User: How can a helical minibinder grip a surface where aromatic rings, which favor burial, sit among polar and acidic groups that need partners when water is displaced? The target is NAD(P)H-dependent oxidoreductase subunit E from Chloroflexota, possibly one domain of it.

Target sequence: MPLETEARAEIRSLISDLEPDDGKLLDALHRVQHRYGYLSNEALEVIAEHLKMFPSHVYGAASFYDEYRFDPPASTTIRWCSGPACRLENSNGIRDAMLAVFDLKELGDRTNDNQVEMINGQCNGACELAPLIWIEKQIEHKRDVVGKLSVTKAIELARAISNGEYIEEGHETAF

Starting binder, 73 residues: GARRTIRTFRRYIKYARRKGDRELERMIKEGLRLHQMYWRRLKRAESWHRKERAQKLKYFLAKDLDVTREMLQ

Reply: It has to match both shape and polarity. This binder approaches mainly through helix 3, and each swap is judged against the baseline, the best design so far. All structures and binding outcomes here are computed, with none measured experimentally.

User: The binder's Leu57, in helix 3, rests against the target's Tyr59. Is the L57H variant predicted to be a stronger binder?

Reply: No, it is predicted to be weaker, so leucine stays. The variant has no reliable placement on the target, leaving no contacts to explain why.

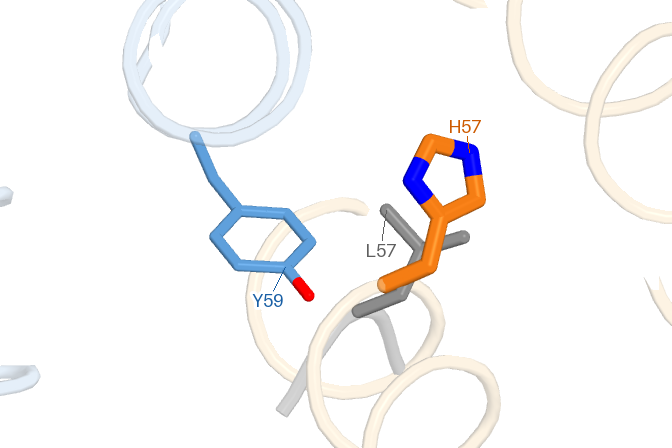
L57H beside target Tyr59, with the old side chain gray, the new one orange and target residues blue. Only one of the repeated predictions is pictured each time, with dashes for its possible hydrogen bonds; the discussion ignores those that don't recur across predictions.

User: Val67, further along helix 3, touches the target's Phe54 and Pro55. Does V67L tend to improve or spoil modelled binding?

Reply: It seems to do neither, and the baseline stands. Leucine reaches Phe54 but not Pro55, so the extra carbon apparently buys nothing.

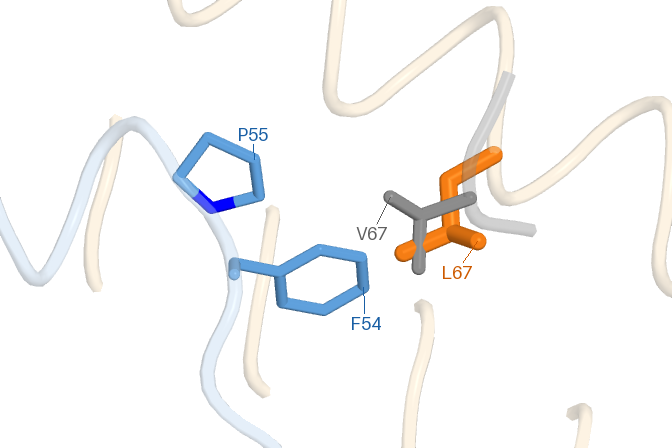
V67L with target Phe54 and Pro55.

User: Asp64 in helix 3 lies against target Phe54 and Ser56, hydrogen-bonding to the serine's backbone and side chain. Is D64L predicted to bind better, worse or the same?

Reply: Far worse, and no dependable bound arrangement emerges. Leucine cannot accept hydrogen bonds, so it probably leaves Ser56 without its partner.

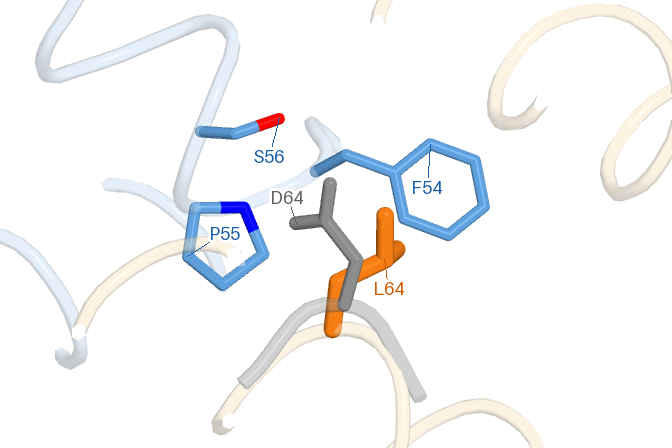
D64L overlaid on the baseline's pose, with target Phe54, Pro55 and Ser56.

User: Glu70 in helix 3 has no lasting contact with the target. True or false: E70A strengthens predicted binding.

Reply: False; predicted binding is essentially unchanged, and glutamate stays. Alanine makes no lasting contact either, and the binder's Val67 loses touch with target Phe54 at no evident cost.

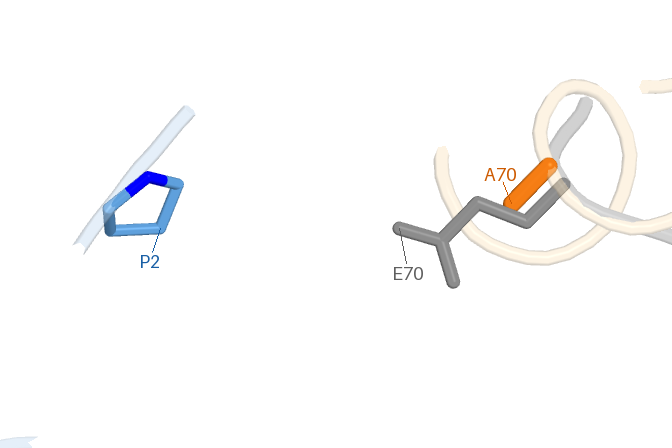
E70A with target Pro2.

User: Glu52, early in helix 3, also lacks a steady target partner. Would you expect E52R to help the binder engage?

Reply: Yes, it is expected to help, and E52R enters the baseline. Arg52 meets target Asp71 in a salt bridge, so replacing a negative charge with a positive one near that acid is the likely benefit. Other contacts shift too: binder Met27 gains target Phe54, and binder Ser47 touches target Lys105 and hydrogen-bonds to Glu106. Binder Leu34 and Tyr38 lose target His57 and Gly60, respectively.

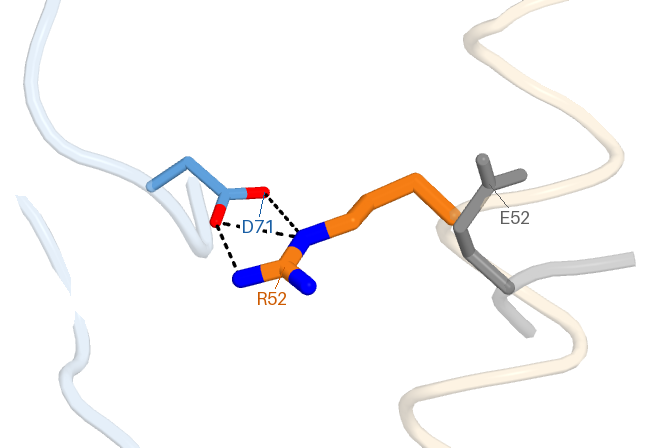
E52R with target Asp71.

User: Lys56 in helix 3 lies against target Tyr59 and Phe70, hydrogen-bonds to Asn41 and the Phe70 backbone, and forms a salt bridge with Asp71. Is K56R a stronger binder in the predictions?

Reply: No, it is predicted to be weaker. Arginine keeps most of those interactions but loses the Asn41 bond. Binder Arg52 also stops nestling against Asp71, and binder Arg53 loses a hydrogen bond to target Ser63. The charge is preserved, so arginine's broader tip may fit less well.

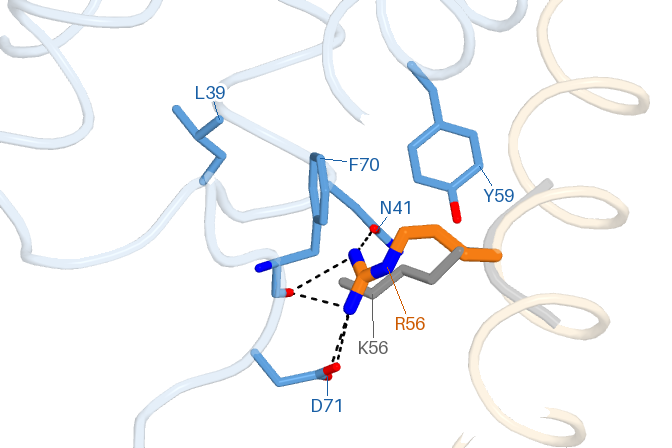
K56R with target Asn41, Tyr59, Phe70 and Asp71.

User: Binder Asp64 still touches target Phe54 and hydrogen-bonds to Ser56. Does D64T improve or spoil computed binding?

Reply: It spoils computed binding badly, and the variant's placement is uncertain. Threonine is polar, but being neutral and branched near the backbone, it probably cannot reproduce the carboxylate's bonds.

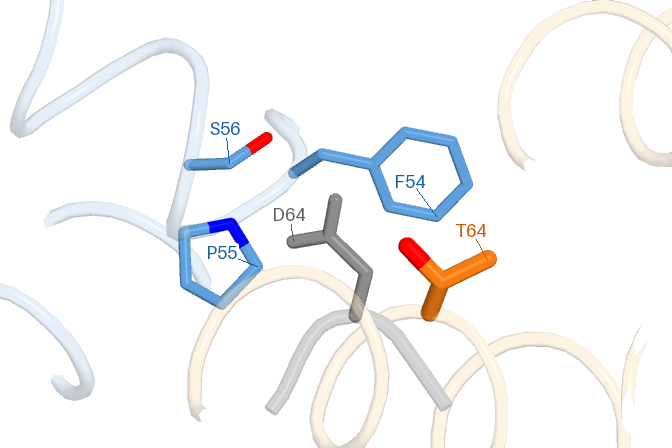
D64T overlaid on the baseline's pose, with target Phe54, Pro55 and Ser56.

User: K56I replaces the binder lysine that links target Asn41, Phe70 and Asp71. Is predicted binding better, worse or the same?

Reply: Far worse, with no trustworthy model of the complex. Isoleucine offers hydrocarbon but no charged amine, which likely leaves those polar partners unsatisfied.

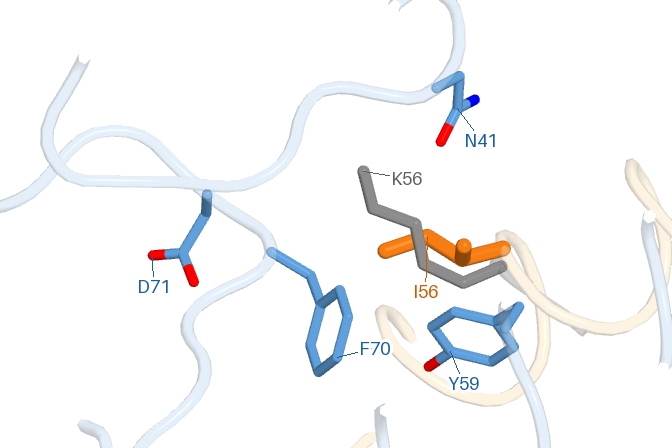
K56I with target Asn41, Tyr59, Phe70 and Asp71.

User: Tyr15, in the binder's helix 1, makes no sustained target contact. True or false: Y15M strengthens modelled binding.

Reply: True, modelled binding improves, and Y15M joins E52R in the baseline. Met15 has no sustained contact either, while binder Trp48 and Val67 stop resting against target Asp109 and Pro55, respectively. These contacts do not explain the gain, though an indirect effect on the binder's fold is possible.

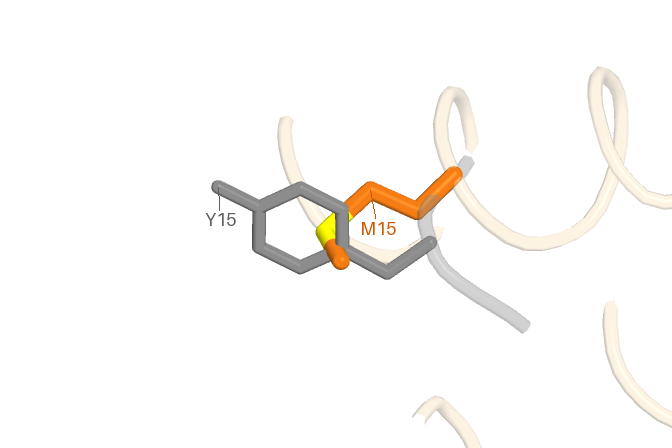
Y15M, with no target residue near enough to draw.

User: Would you expect K56V to help, with valine replacing the binder lysine that lies along target Tyr59 and pairs with Asp71?

Reply: No, it is expected to hinder engagement severely, and the variant cannot be placed with confidence. Valine is short and nonpolar, so it presumably lacks both the reach and the bonding of lysine.

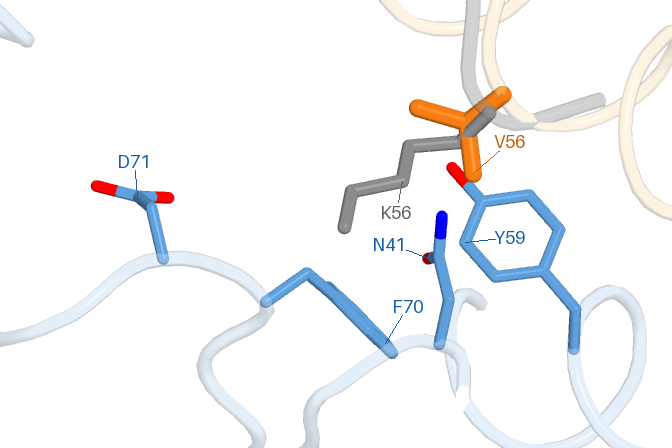
K56V with target Asn41, Tyr59, Phe70 and Asp71.

User: This trial applies L57H to the baseline carrying E52R and Y15M, where binder Leu57 still touches target Tyr59. Is the variant predicted to be stronger?

Reply: Yes, predicted binding is far stronger, and L57H is carried forward. His57 rests against Tyr59 as leucine does. A favorable meeting of rings is conceivable, but the same swap hurts the starting design, and the contacts do not explain the reversal. Its value appears to depend on E52R, Y15M or both.

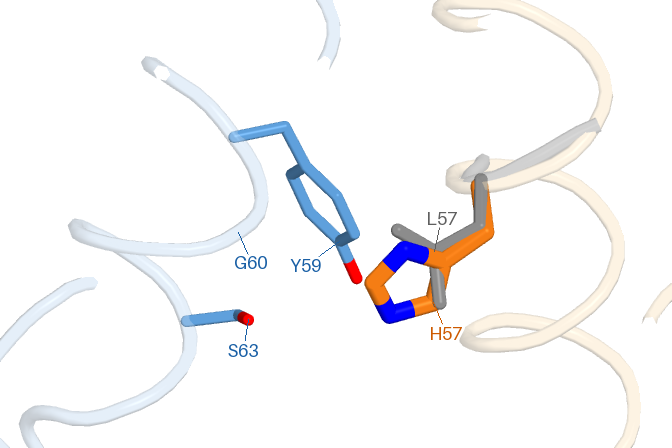
L57H with target Tyr59, Gly60 and Ser63.

User: Binder Lys56 keeps its contacts with target Asn41, Tyr59, Phe70 and Asp71 in this baseline. Does K56L tend to improve or spoil predicted binding?

Reply: It spoils it greatly in the predictions, which settle on no clear complex. Leucine branches further out than isoleucine or valine yet fares similarly, pointing to the missing amine as the shared problem.

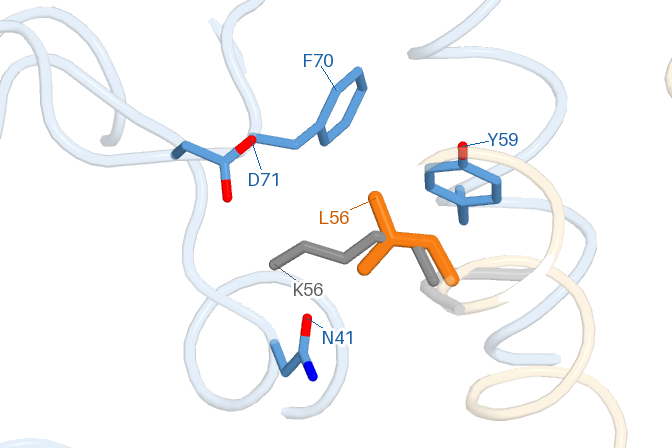
K56L with target Asn41, Tyr59, Phe70 and Asp71.

User: Lys63 in helix 3 leans on the target's Glu45 and Pro55. Is K63L computed to bind better, worse or the same?

Reply: Far worse, and its position on the target is unresolved. Lys63 forms a salt bridge with Glu45 in the starting design. Although this baseline lacks that bridge, a flexible, positive side chain probably still suits the acidic neighbor better than leucine does.

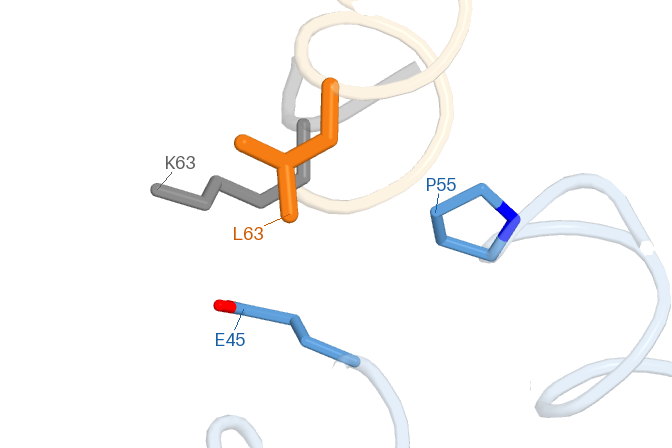
K63L with target Glu45 and Pro55.

User: Arg53 in helix 3 hydrogen-bonds to the backbone of target Ser63. True or false: R53Q strengthens predicted binding.

Reply: False; predicted binding hardly moves, so arginine remains. Glutamine loses that bond and only grazes target Tyr59, suggesting that the bond contributes little.

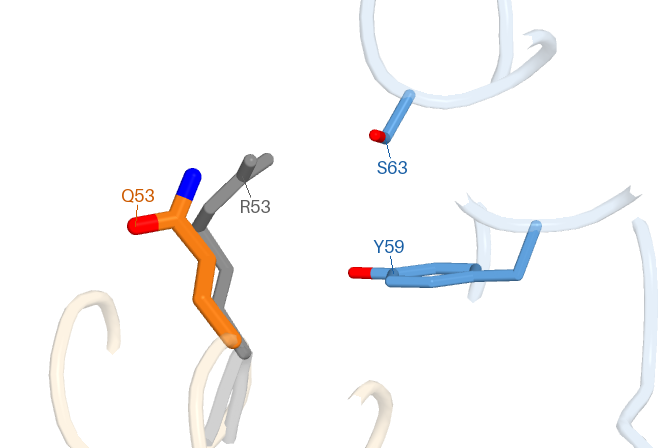
R53Q with target Tyr59 and Ser63.

User: Glu46, in the loop before helix 3, just brushes target Lys105. Would you expect E46R to help engagement?

Reply: No, modelled engagement seems unaffected, and the baseline holds. Arginine also only skims Lys105, probably too loosely for the charge reversal to matter.

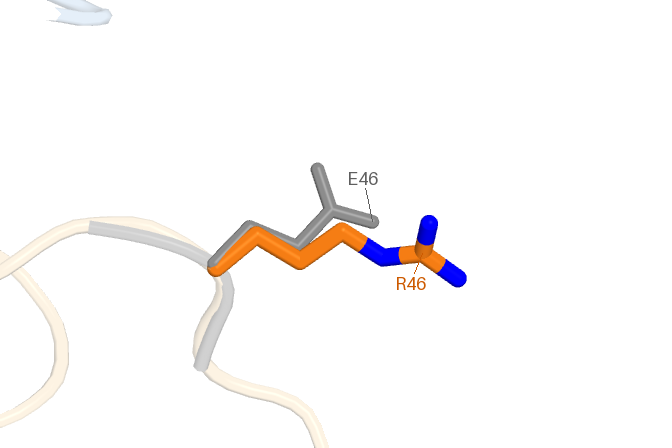
E46R, with no target residue near enough to draw.

User: Binder Asp64 sits against target Phe54 and Ser56, still bonded to the serine's backbone and side chain. Is D64N predicted to be a stronger binder?

Reply: No, it is predicted to be much weaker, with no convincing bound structure. Asparagine has nearly the same shape but loses the charge and turns an acceptor into a donor. Together with leucine and threonine, this suggests that the site needs the carboxylate itself.

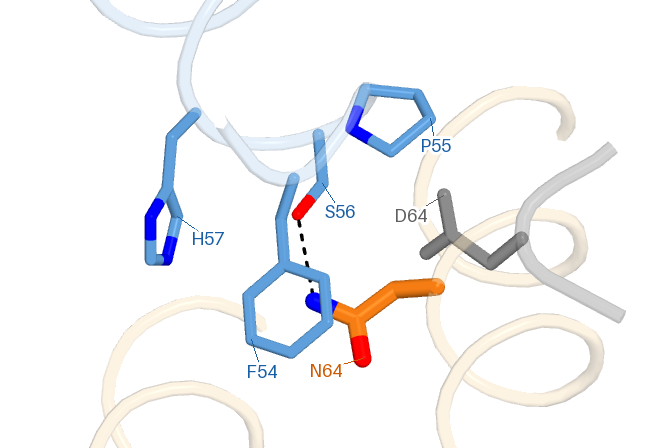
D64N with target Phe54, Pro55, Ser56 and His57.

User: Which design comes out best overall?

Reply: The one combining Y15M, E52R and L57H. It is predicted to bind far better than the start, with a confidently modelled interface.

Its sequence: GARRTIRTFRRYIKMARRKGDRELERMIKEGLRLHQMYWRRLKRAESWHRKRRAQKHKYFLAKDLDVTREMLQ

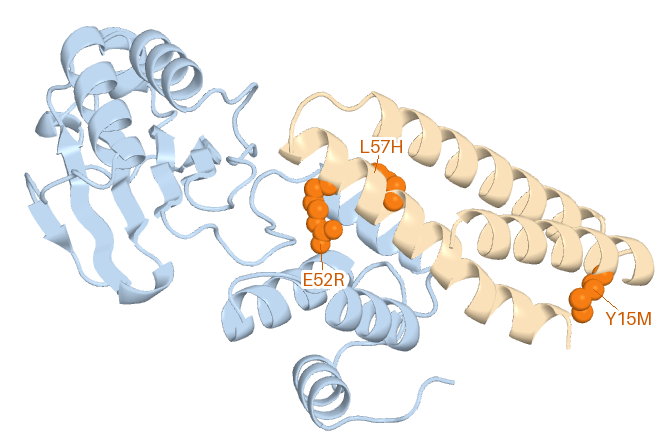
The whole final complex, with the target pale blue, the binder pale orange and the side chains changed by Y15M, E52R and L57H as orange spheres.

User: What does this target want from a binder?

Reply: The predictions favor a helix with precisely placed charges. On the binder, that means aspartate at 64 for target Ser56, lysine at 56 for target Asn41, Asp71 and the Phe70 backbone, lysine at 63 beside target Glu45, and arginine at 52 for Asp71. Histidine at 57 is favored against target Tyr59, but only in the trial with the other two retained swaps present.

Between these charges, binder Phe60 covers target Leu44, Pro55 and Tyr59, while binder Met27, Val67 and Met71 gather around target Phe54. Binder Ser47 through Arg50 meet the target loop spanning Lys105 to Arg110. Of these positions only 67 is varied, accepting leucine as well as valine, so the others' importance is inferred from structure alone.

Binder positions 46, 53 and 70 tolerate the swaps tried. The predictions disfavor nonpolar replacements at 56, 63 and 64, and even close substitutes such as arginine at 56 or asparagine at 64.